The target was a ubiquitin-like domain-containing protein from Salicaceae, the willow family, and the sequence used may represent a single domain. The binding site combined a helical surface with neighbouring loops and strands.

Target sequence: MKVNIDFEGVNRQLIVRDDATVLDLKMKVQETFGFLATNQKLFINGSAMVDDYSKLVSYGMVDGANISFRFKILIQGQPNQFGNSKEYELFVDGSNTVLNLKQMLNSEYGIDIRTIKFKMDNNDNLDDNTKIWNYNIKPGSYLHMI

Starting design, a 78-residue helical minibinder: SEALERLRREFEEEMDRIEREAGGDVEAVKRGAIESFKRIYEEAKEIVRRKGLDPREAIDLALKMLAIIEKRLRRLRQ

Modelled complex:
Amino acid sequence: MKVNIDFEGVNRQLIVRDDATVLDLKMKVQETFGFLATNQKLFINGSAMVDDYSKLVSYGMVDGANISFRFKILIQGQPNQFGNSKEYELFVDGSNTVLNLKQMLNSEYGIDIRTIKFKMDNNDNLDDNTKIWNYNIKPGSYLHMI
Amino acid sequence: SEALERLRREFEEEMDRIEREAGGDVEAVKRGAIESFKRIYEEAKEIVRRKGLDPREAIDLALKMLAIIEKRLRRLRQ
Repeated sequence: MKVNIDFEGVNRQLIVRDDATVLDLKMKVQETFGFLATNQKLFINGSAMVDDYSKLVSYGMVDGANISFRFKILIQGQPNQFGNSKEYELFVDGSNTVLNLKQMLNSEYGIDIRTIKFKMDNNDNLDDNTKIWNYNIKPGSYLHMI
Repeated sequence: SEALERLRREFEEEMDRIEREAGGDVEAVKRGAIESFKRIYEEAKEIVRRKGLDPREAIDLALKMLAIIEKRLRRLRQ
């Protein structure tokens, strides 16, 4: 079964068995792009394939299907009164804006968008309207809330 | 299964060796980890097939091994 995947404008065709699971596809992505399977979220027709144990065909996967990919990033929250920070996980793609990340933190973790500001090692104030690929944010990248 | 638990322990031993040999090179650890993971997962699937075990047991092992890789890589980057 041929599966088409796009990552940052690069299209690759992957070949998996017809009886392959979601995990098997993630391992093929891992082999091709070098991203650990645990850092991947795969989508078909806008729906996440969340069960690593399920067969791809159970999600409606057919030969020549197009899938999309999101990668995990880590966000360290502000320290609390004891100096400890929560760590948040988001699955994103490079076309997401910084504002989109704030919206995801609100949606997934209930954090008020207006309180969120990000920094990275080389930039103290990430701009809401900038796509995250412009900040070289990659699978496993680590951001800090300030 | 004892056979699959032995593979998990073998994988941890392989990770220790890979980290020692890489001398702090995180990308070399990652490449070696992925290679070792692939070999051991294929062996786990064969054990499951040969012994008539639930196929989910091989996937369980794979997920445990991936968690080990992620934890070790995060430590090395800190």

All structures and outcomes described here are computed predictions, and none has been checked by experiment.

At the start, the binder's second helix lay against target Met27, Gln30, Glu31, Gly34 and Leu36. Its third helix ran from target Leu23 and Tyr53, past Leu36 and Ala37, to Lys72 and Glu87. Each variant was made from, and compared with, the best design so far, termed the reference. All mutations were in the binder.

Phe37Tyr with Arg74Tyr decreased predicted affinity. In the reference, binder Phe37 in helix 2 rested on target Met27, and binder Arg74 in helix 3 formed a salt bridge with target Glu87. The mutations added a hydroxyl to the former and removed the latter's charge, but the variant could not be placed reliably, and neither could be singled out.

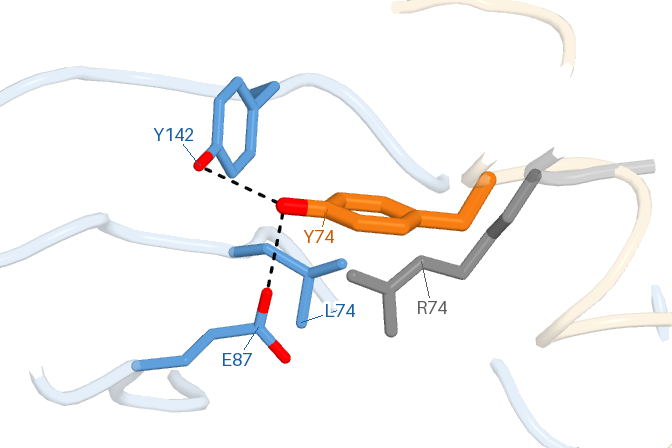
Arg74Tyr near target Leu74, Glu87 and Tyr142, with the old side chain in gray, the new one in orange and target residues in blue. Here and below, any dashes link polar atoms that lie close in one sampled model; the text follows the consensus of the predictions, so the two can differ.

Glu70Gln with Arg74Asn left predicted affinity about the same. These helix 3 mutations removed the salt bridges to target Lys72 and Glu87. Binder Gln70 instead hydrogen-bonded to target Asn39, while Asn74 found no lasting partner. The charge pairs therefore appeared dispensable, although the new hydrogen bond may have offset their loss.

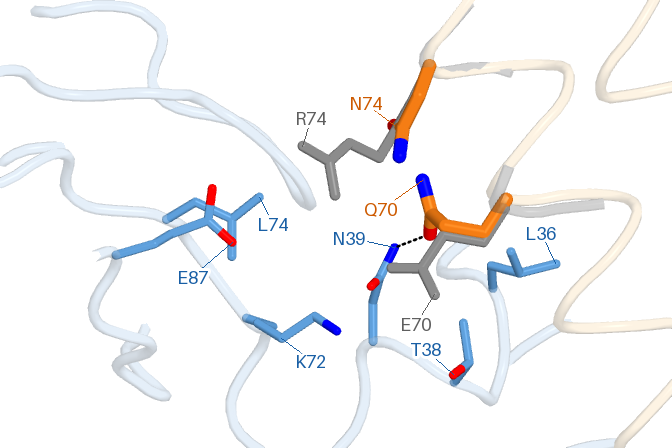
Glu70Gln and Arg74Asn with target Leu36, Thr38, Asn39, Lys72, Leu74 and Glu87.

Lys45Arg with Leu63Lys made little difference to predicted affinity. In helix 3, binder Lys63 preserved leucine's packing against target Tyr53 and added a salt bridge to Asp52, as its long hydrocarbon stem and charged tip allow. In helix 2, binder Lys45 had only grazed target Asp24, and Arg45 lay near the like-charged target Arg17. Binder Ile34 and Lys38 also gained packing on target Gly34 and Glu31, respectively. Gains and repulsion may have cancelled.

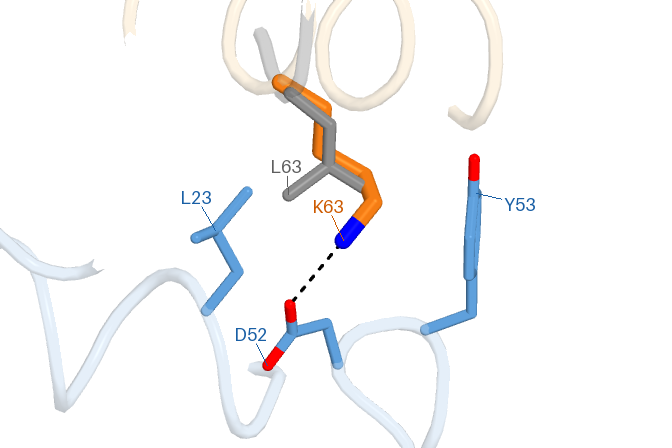
Leu63Lys with target Leu23, Asp52 and Tyr53.

Tyr41Val produced a much poorer predicted binder. Binder Tyr41 in helix 2 had lain against target Met27, and no dependable binding arrangement emerged with valine. The short, branched side chain probably could not replace the ring's reach and broad contact with methionine.

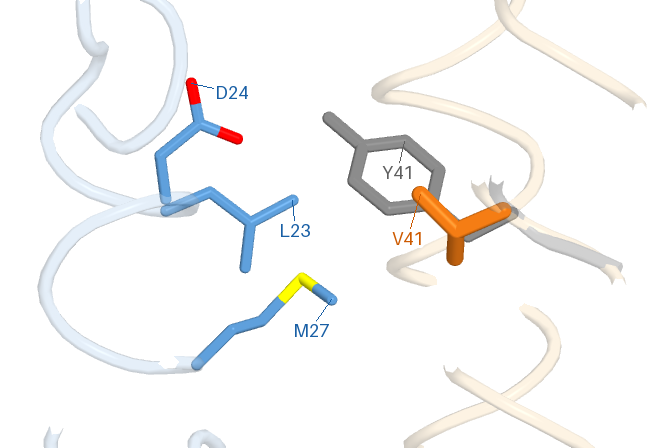
Tyr41Val, laid onto the reference pose, with target Leu23, Asp24 and Met27.

With Ile34Ser and Glu70Asn, predicted affinity decreased sharply. Binder Ile34 in helix 2 had packed against target Gln30 and Leu36, and binder Glu70 had paired with target Lys72. The variant's position on the target was uncertain. Because an earlier variant had tolerated losing that salt bridge, the smaller, polar Ser34 was the likelier cause, though Asn70 could also have contributed.

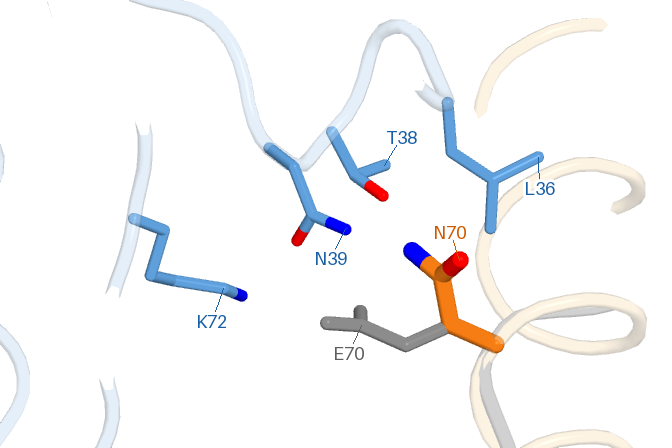
Glu70Asn, laid onto the reference pose, with target Leu36, Thr38, Asn39 and Lys72.

Arg56Leu with Leu63Ser also caused a large decrease in predicted affinity. Both original helix 3 side chains had leaned on target Tyr53, and the variant had no well-defined complex. Shortening both plausibly stripped cover from that ring, but their separate effects were unresolved.

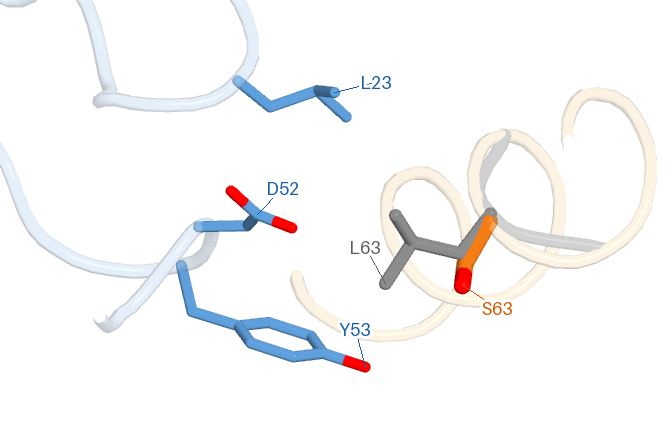
Leu63Ser, laid onto the reference pose, with target Leu23, Asp52 and Tyr53.

The variant carrying Ile34Val and Leu66Ile was a far poorer predicted binder. Binder Ile34 had contacted target Gln30 and Leu36, while Leu66 in helix 3 had contacted target Ala37. No reliable placement was obtained. Both replacements were hydrophobic, so shape seemed to matter: valine is a carbon shorter than isoleucine, and isoleucine branches closer to the backbone than leucine.

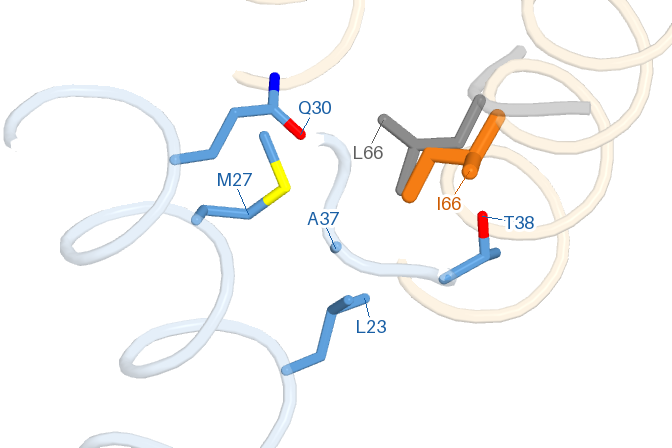
Leu66Ile with target Leu23, Met27, Gln30, Ala37 and Thr38.

Ala28Glu with Lys30Gln increased predicted affinity, and this variant became the reference. In helix 2, binder Gln30 kept the hydrogen bond that lysine had made to the backbone of target Gly34, now through a neutral amide. Binder position 28 made no persistent target contact before or after. Packing on target Leu36 shifted from binder Ile34 to Leu66. These contacts did not clearly explain the gain, and neither mutation was tested alone.

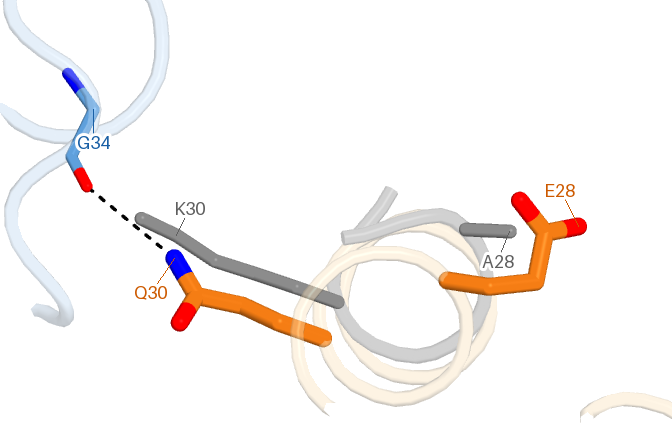
Lys30Gln and Ala28Glu, with target Gly34.

Asp60Ala with Leu66Ala, both in helix 3, gave a poorer predicted binder. Binder Asp60 had hydrogen-bonded to and packed against target Tyr53, which alanine scarcely reached. Binder Leu66 had covered target Leu36, Ala37 and Thr38, whereas Ala66 retained only Thr38. Binder Leu63 also lost contact with target Leu23. New contacts from binder Tyr41 to target Leu23 and from binder Lys45 to target Asp24 apparently did not compensate.

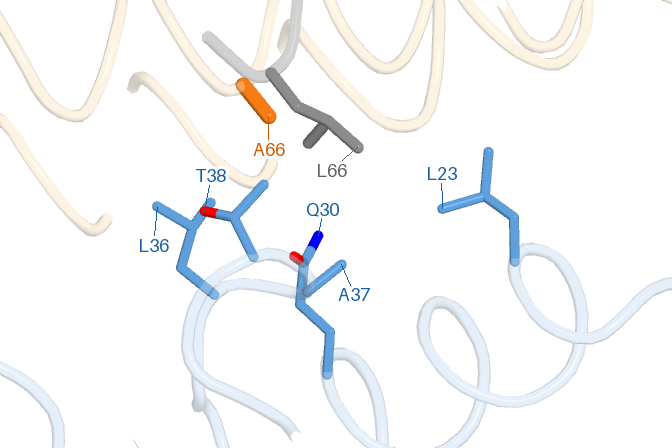
Leu66Ala with target Leu23, Gln30, Leu36, Ala37 and Thr38.

Predicted affinity was essentially unchanged by Glu13Arg. Neither side chain at this helix 1 position engaged the target consistently, which probably explained why reversing the charge mattered so little.

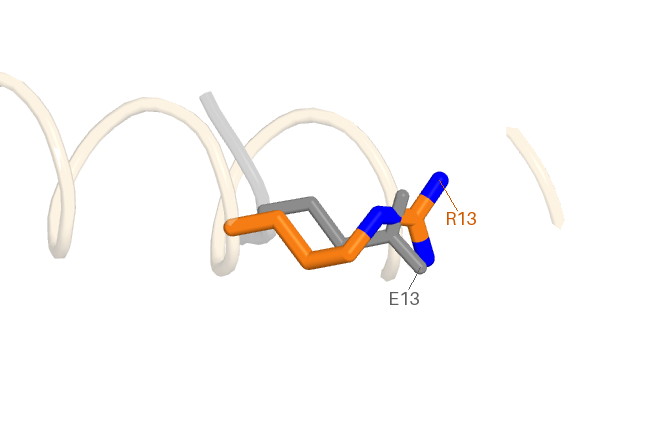
Glu13Arg, with no target residue close enough to be drawn.

Glu70Trp markedly decreased predicted affinity. Binder Glu70 had formed a salt bridge with target Lys72 while lying near the like-charged Glu89. Tryptophan instead packed against target Asn39, Lys72, Leu74 and Gly140. Since the bridge had seemed dispensable, a bulky ring probably fitted poorly in this partly polar area, despite its broader contact.

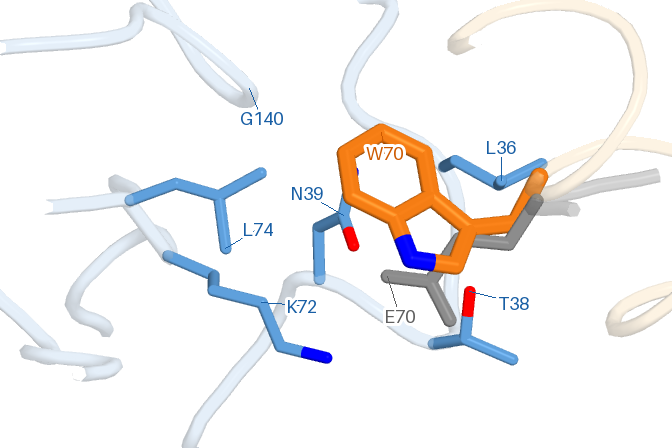
Glu70Trp with target Leu36, Thr38, Asn39, Lys72, Leu74 and Gly140.

Ile59Val yielded a poorer predicted binder. In helix 3, valine touched the same target residues as isoleucine, Leu23 and Tyr53. The unchanged partners did not account for the decrease, but losing a carbon may have loosened the hydrophobic fit.

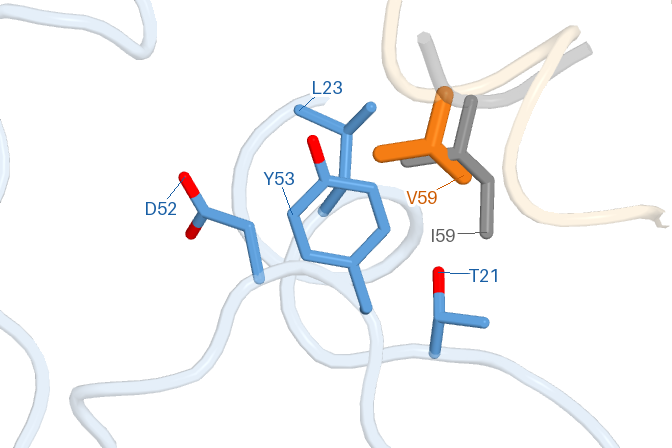
Ile59Val with target Thr21, Leu23, Asp52 and Tyr53.

With Phe37Gln, predicted affinity increased greatly, and the mutation was carried into the reference. Binder Gln37 retained phenylalanine's packing on target Met27 and added a hydrogen bond to target Gln30. Its carbon stem and amide tip apparently suited these adjacent nonpolar and polar residues. Nearby, binder Gln30 gained packing on target Leu36, and binder Ile34 on target Gly34 and Leu36. Binder Leu66 lost contact with target Leu36, as did binder Arg74 with target Leu74.

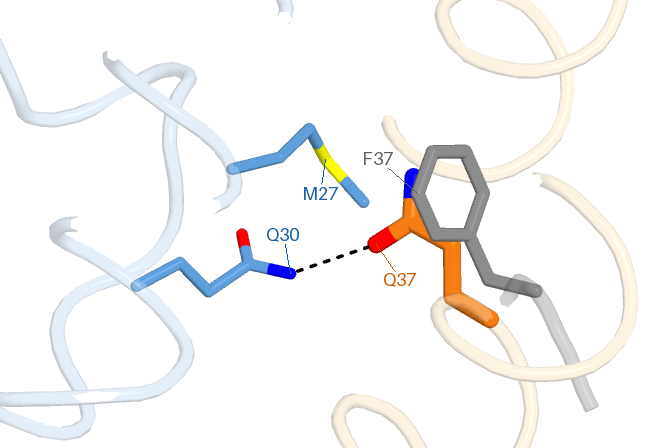
Phe37Gln with target Met27 and Gln30.

Lys38His had no appreciable effect on predicted affinity. Binder Lys38 in helix 2 had both packed against target Glu31 and formed a salt bridge with it. Histidine kept only the packing, suggesting that the charge pair contributed little.

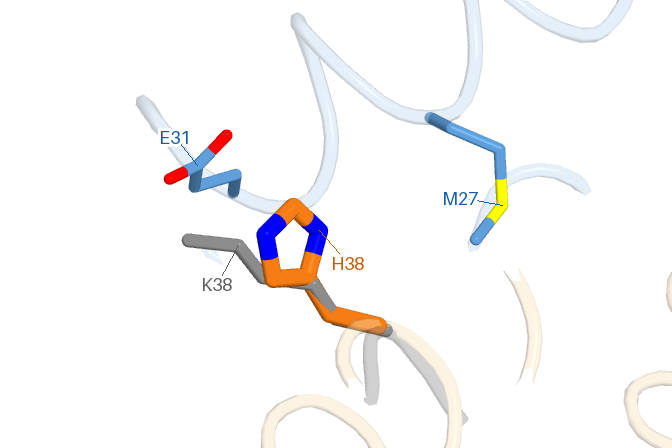
Lys38His with target Met27 and Glu31.

After Glu70Arg, predicted affinity remained similar. In this reference, binder Glu70 packed against and hydrogen-bonded to target Thr38, besides pairing with Lys72. Arginine merely brushed target Thr38, and binder Leu66 also lost contact with that residue. A long, flexible polar side chain could presumably turn toward solvent here, even with the charge reversed.

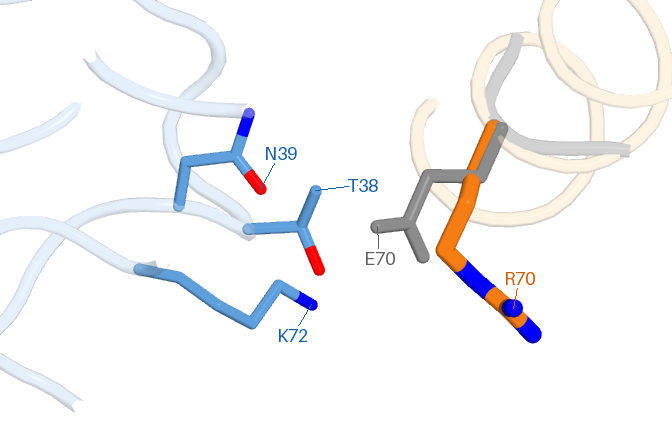
Glu70Arg with target Thr38, Asn39 and Lys72.

Gln37Arg resulted in a much poorer predicted binder. Binder Gln37 had packed on target Met27 and hydrogen-bonded to target Gln30, whereas the arginine variant could not be positioned with confidence. A longer, charged side chain was probably hard to accommodate in a space that had accepted neutral phenylalanine and favored glutamine.

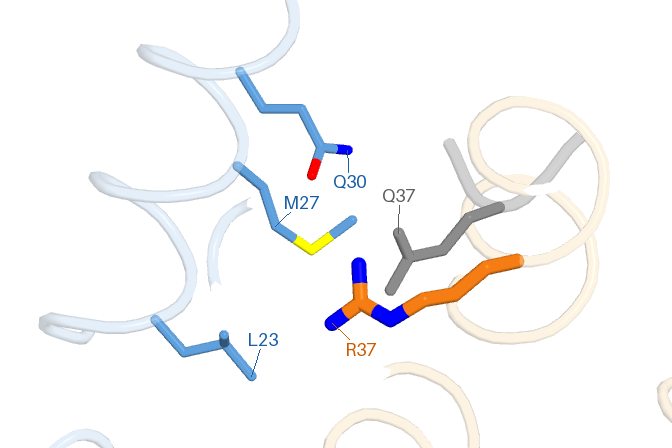
Gln37Arg with target Leu23, Met27 and Gln30.

Asp60Leu with Glu70His led to a steep decrease in predicted affinity. Binder Leu60 lost aspartate's hydrogen bond to target Tyr53 and hardly reached the ring. Binder His70 kept none of glutamate's contacts with target Thr38 and Lys72. Arg70 had shed most of those harmlessly, which pointed toward position 60, but histidine's own effect was not isolated.

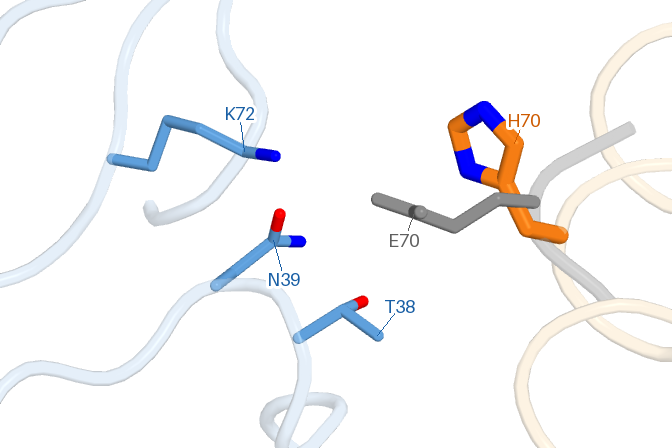
Glu70His with target Thr38, Asn39 and Lys72.

The best design overall carried Ala28Glu, Lys30Gln and Phe37Gln. It was a far better predicted binder than the starting design, and its interface was modelled with confidence.

Final sequence: SEALERLRREFEEEMDRIEREAGGDVEEVQRGAIESQKRIYEEAKEIVRRKGLDPREAIDLALKMLAIIEKRLRRLRQ

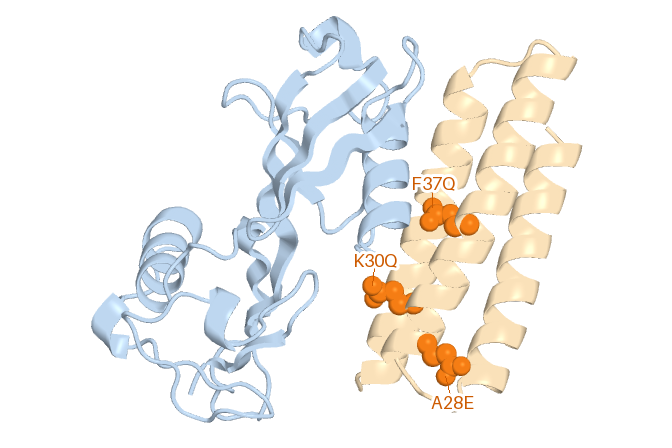
The final complex, with the target in pale blue, the binder in pale orange and side chains that differ from the start as orange spheres.

The predictions favored close packing supported by neutral hydrogen bonding around the target's helix. Glutamine at binder position 37, spanning target Met27 and Gln30, gave the clearest gain. Beside it, binder Tyr41 covered target Met27 and, in the final model, hydrogen-bonded to Asp24. Binder Ile34 and Leu66 fitted against the target's Gly34 to Thr38 loop, and binder Gln30 bonded to its backbone. Around target Tyr53, the predictions favored isoleucine at binder position 59, aspartate at 60 and long side chains at 56 and 63, although only position 59 was tested alone.

Salt bridges from binder positions 38, 70 and 74 appeared to matter less. The changes to avoid, according to the predictions, were valine at 41 or 59, arginine at 37 and tryptophan at 70. Paired mutations also argued against shrinking or reshaping the hydrophobic side chains at 34 and 66, and against giving up the hydrogen bond to target Tyr53.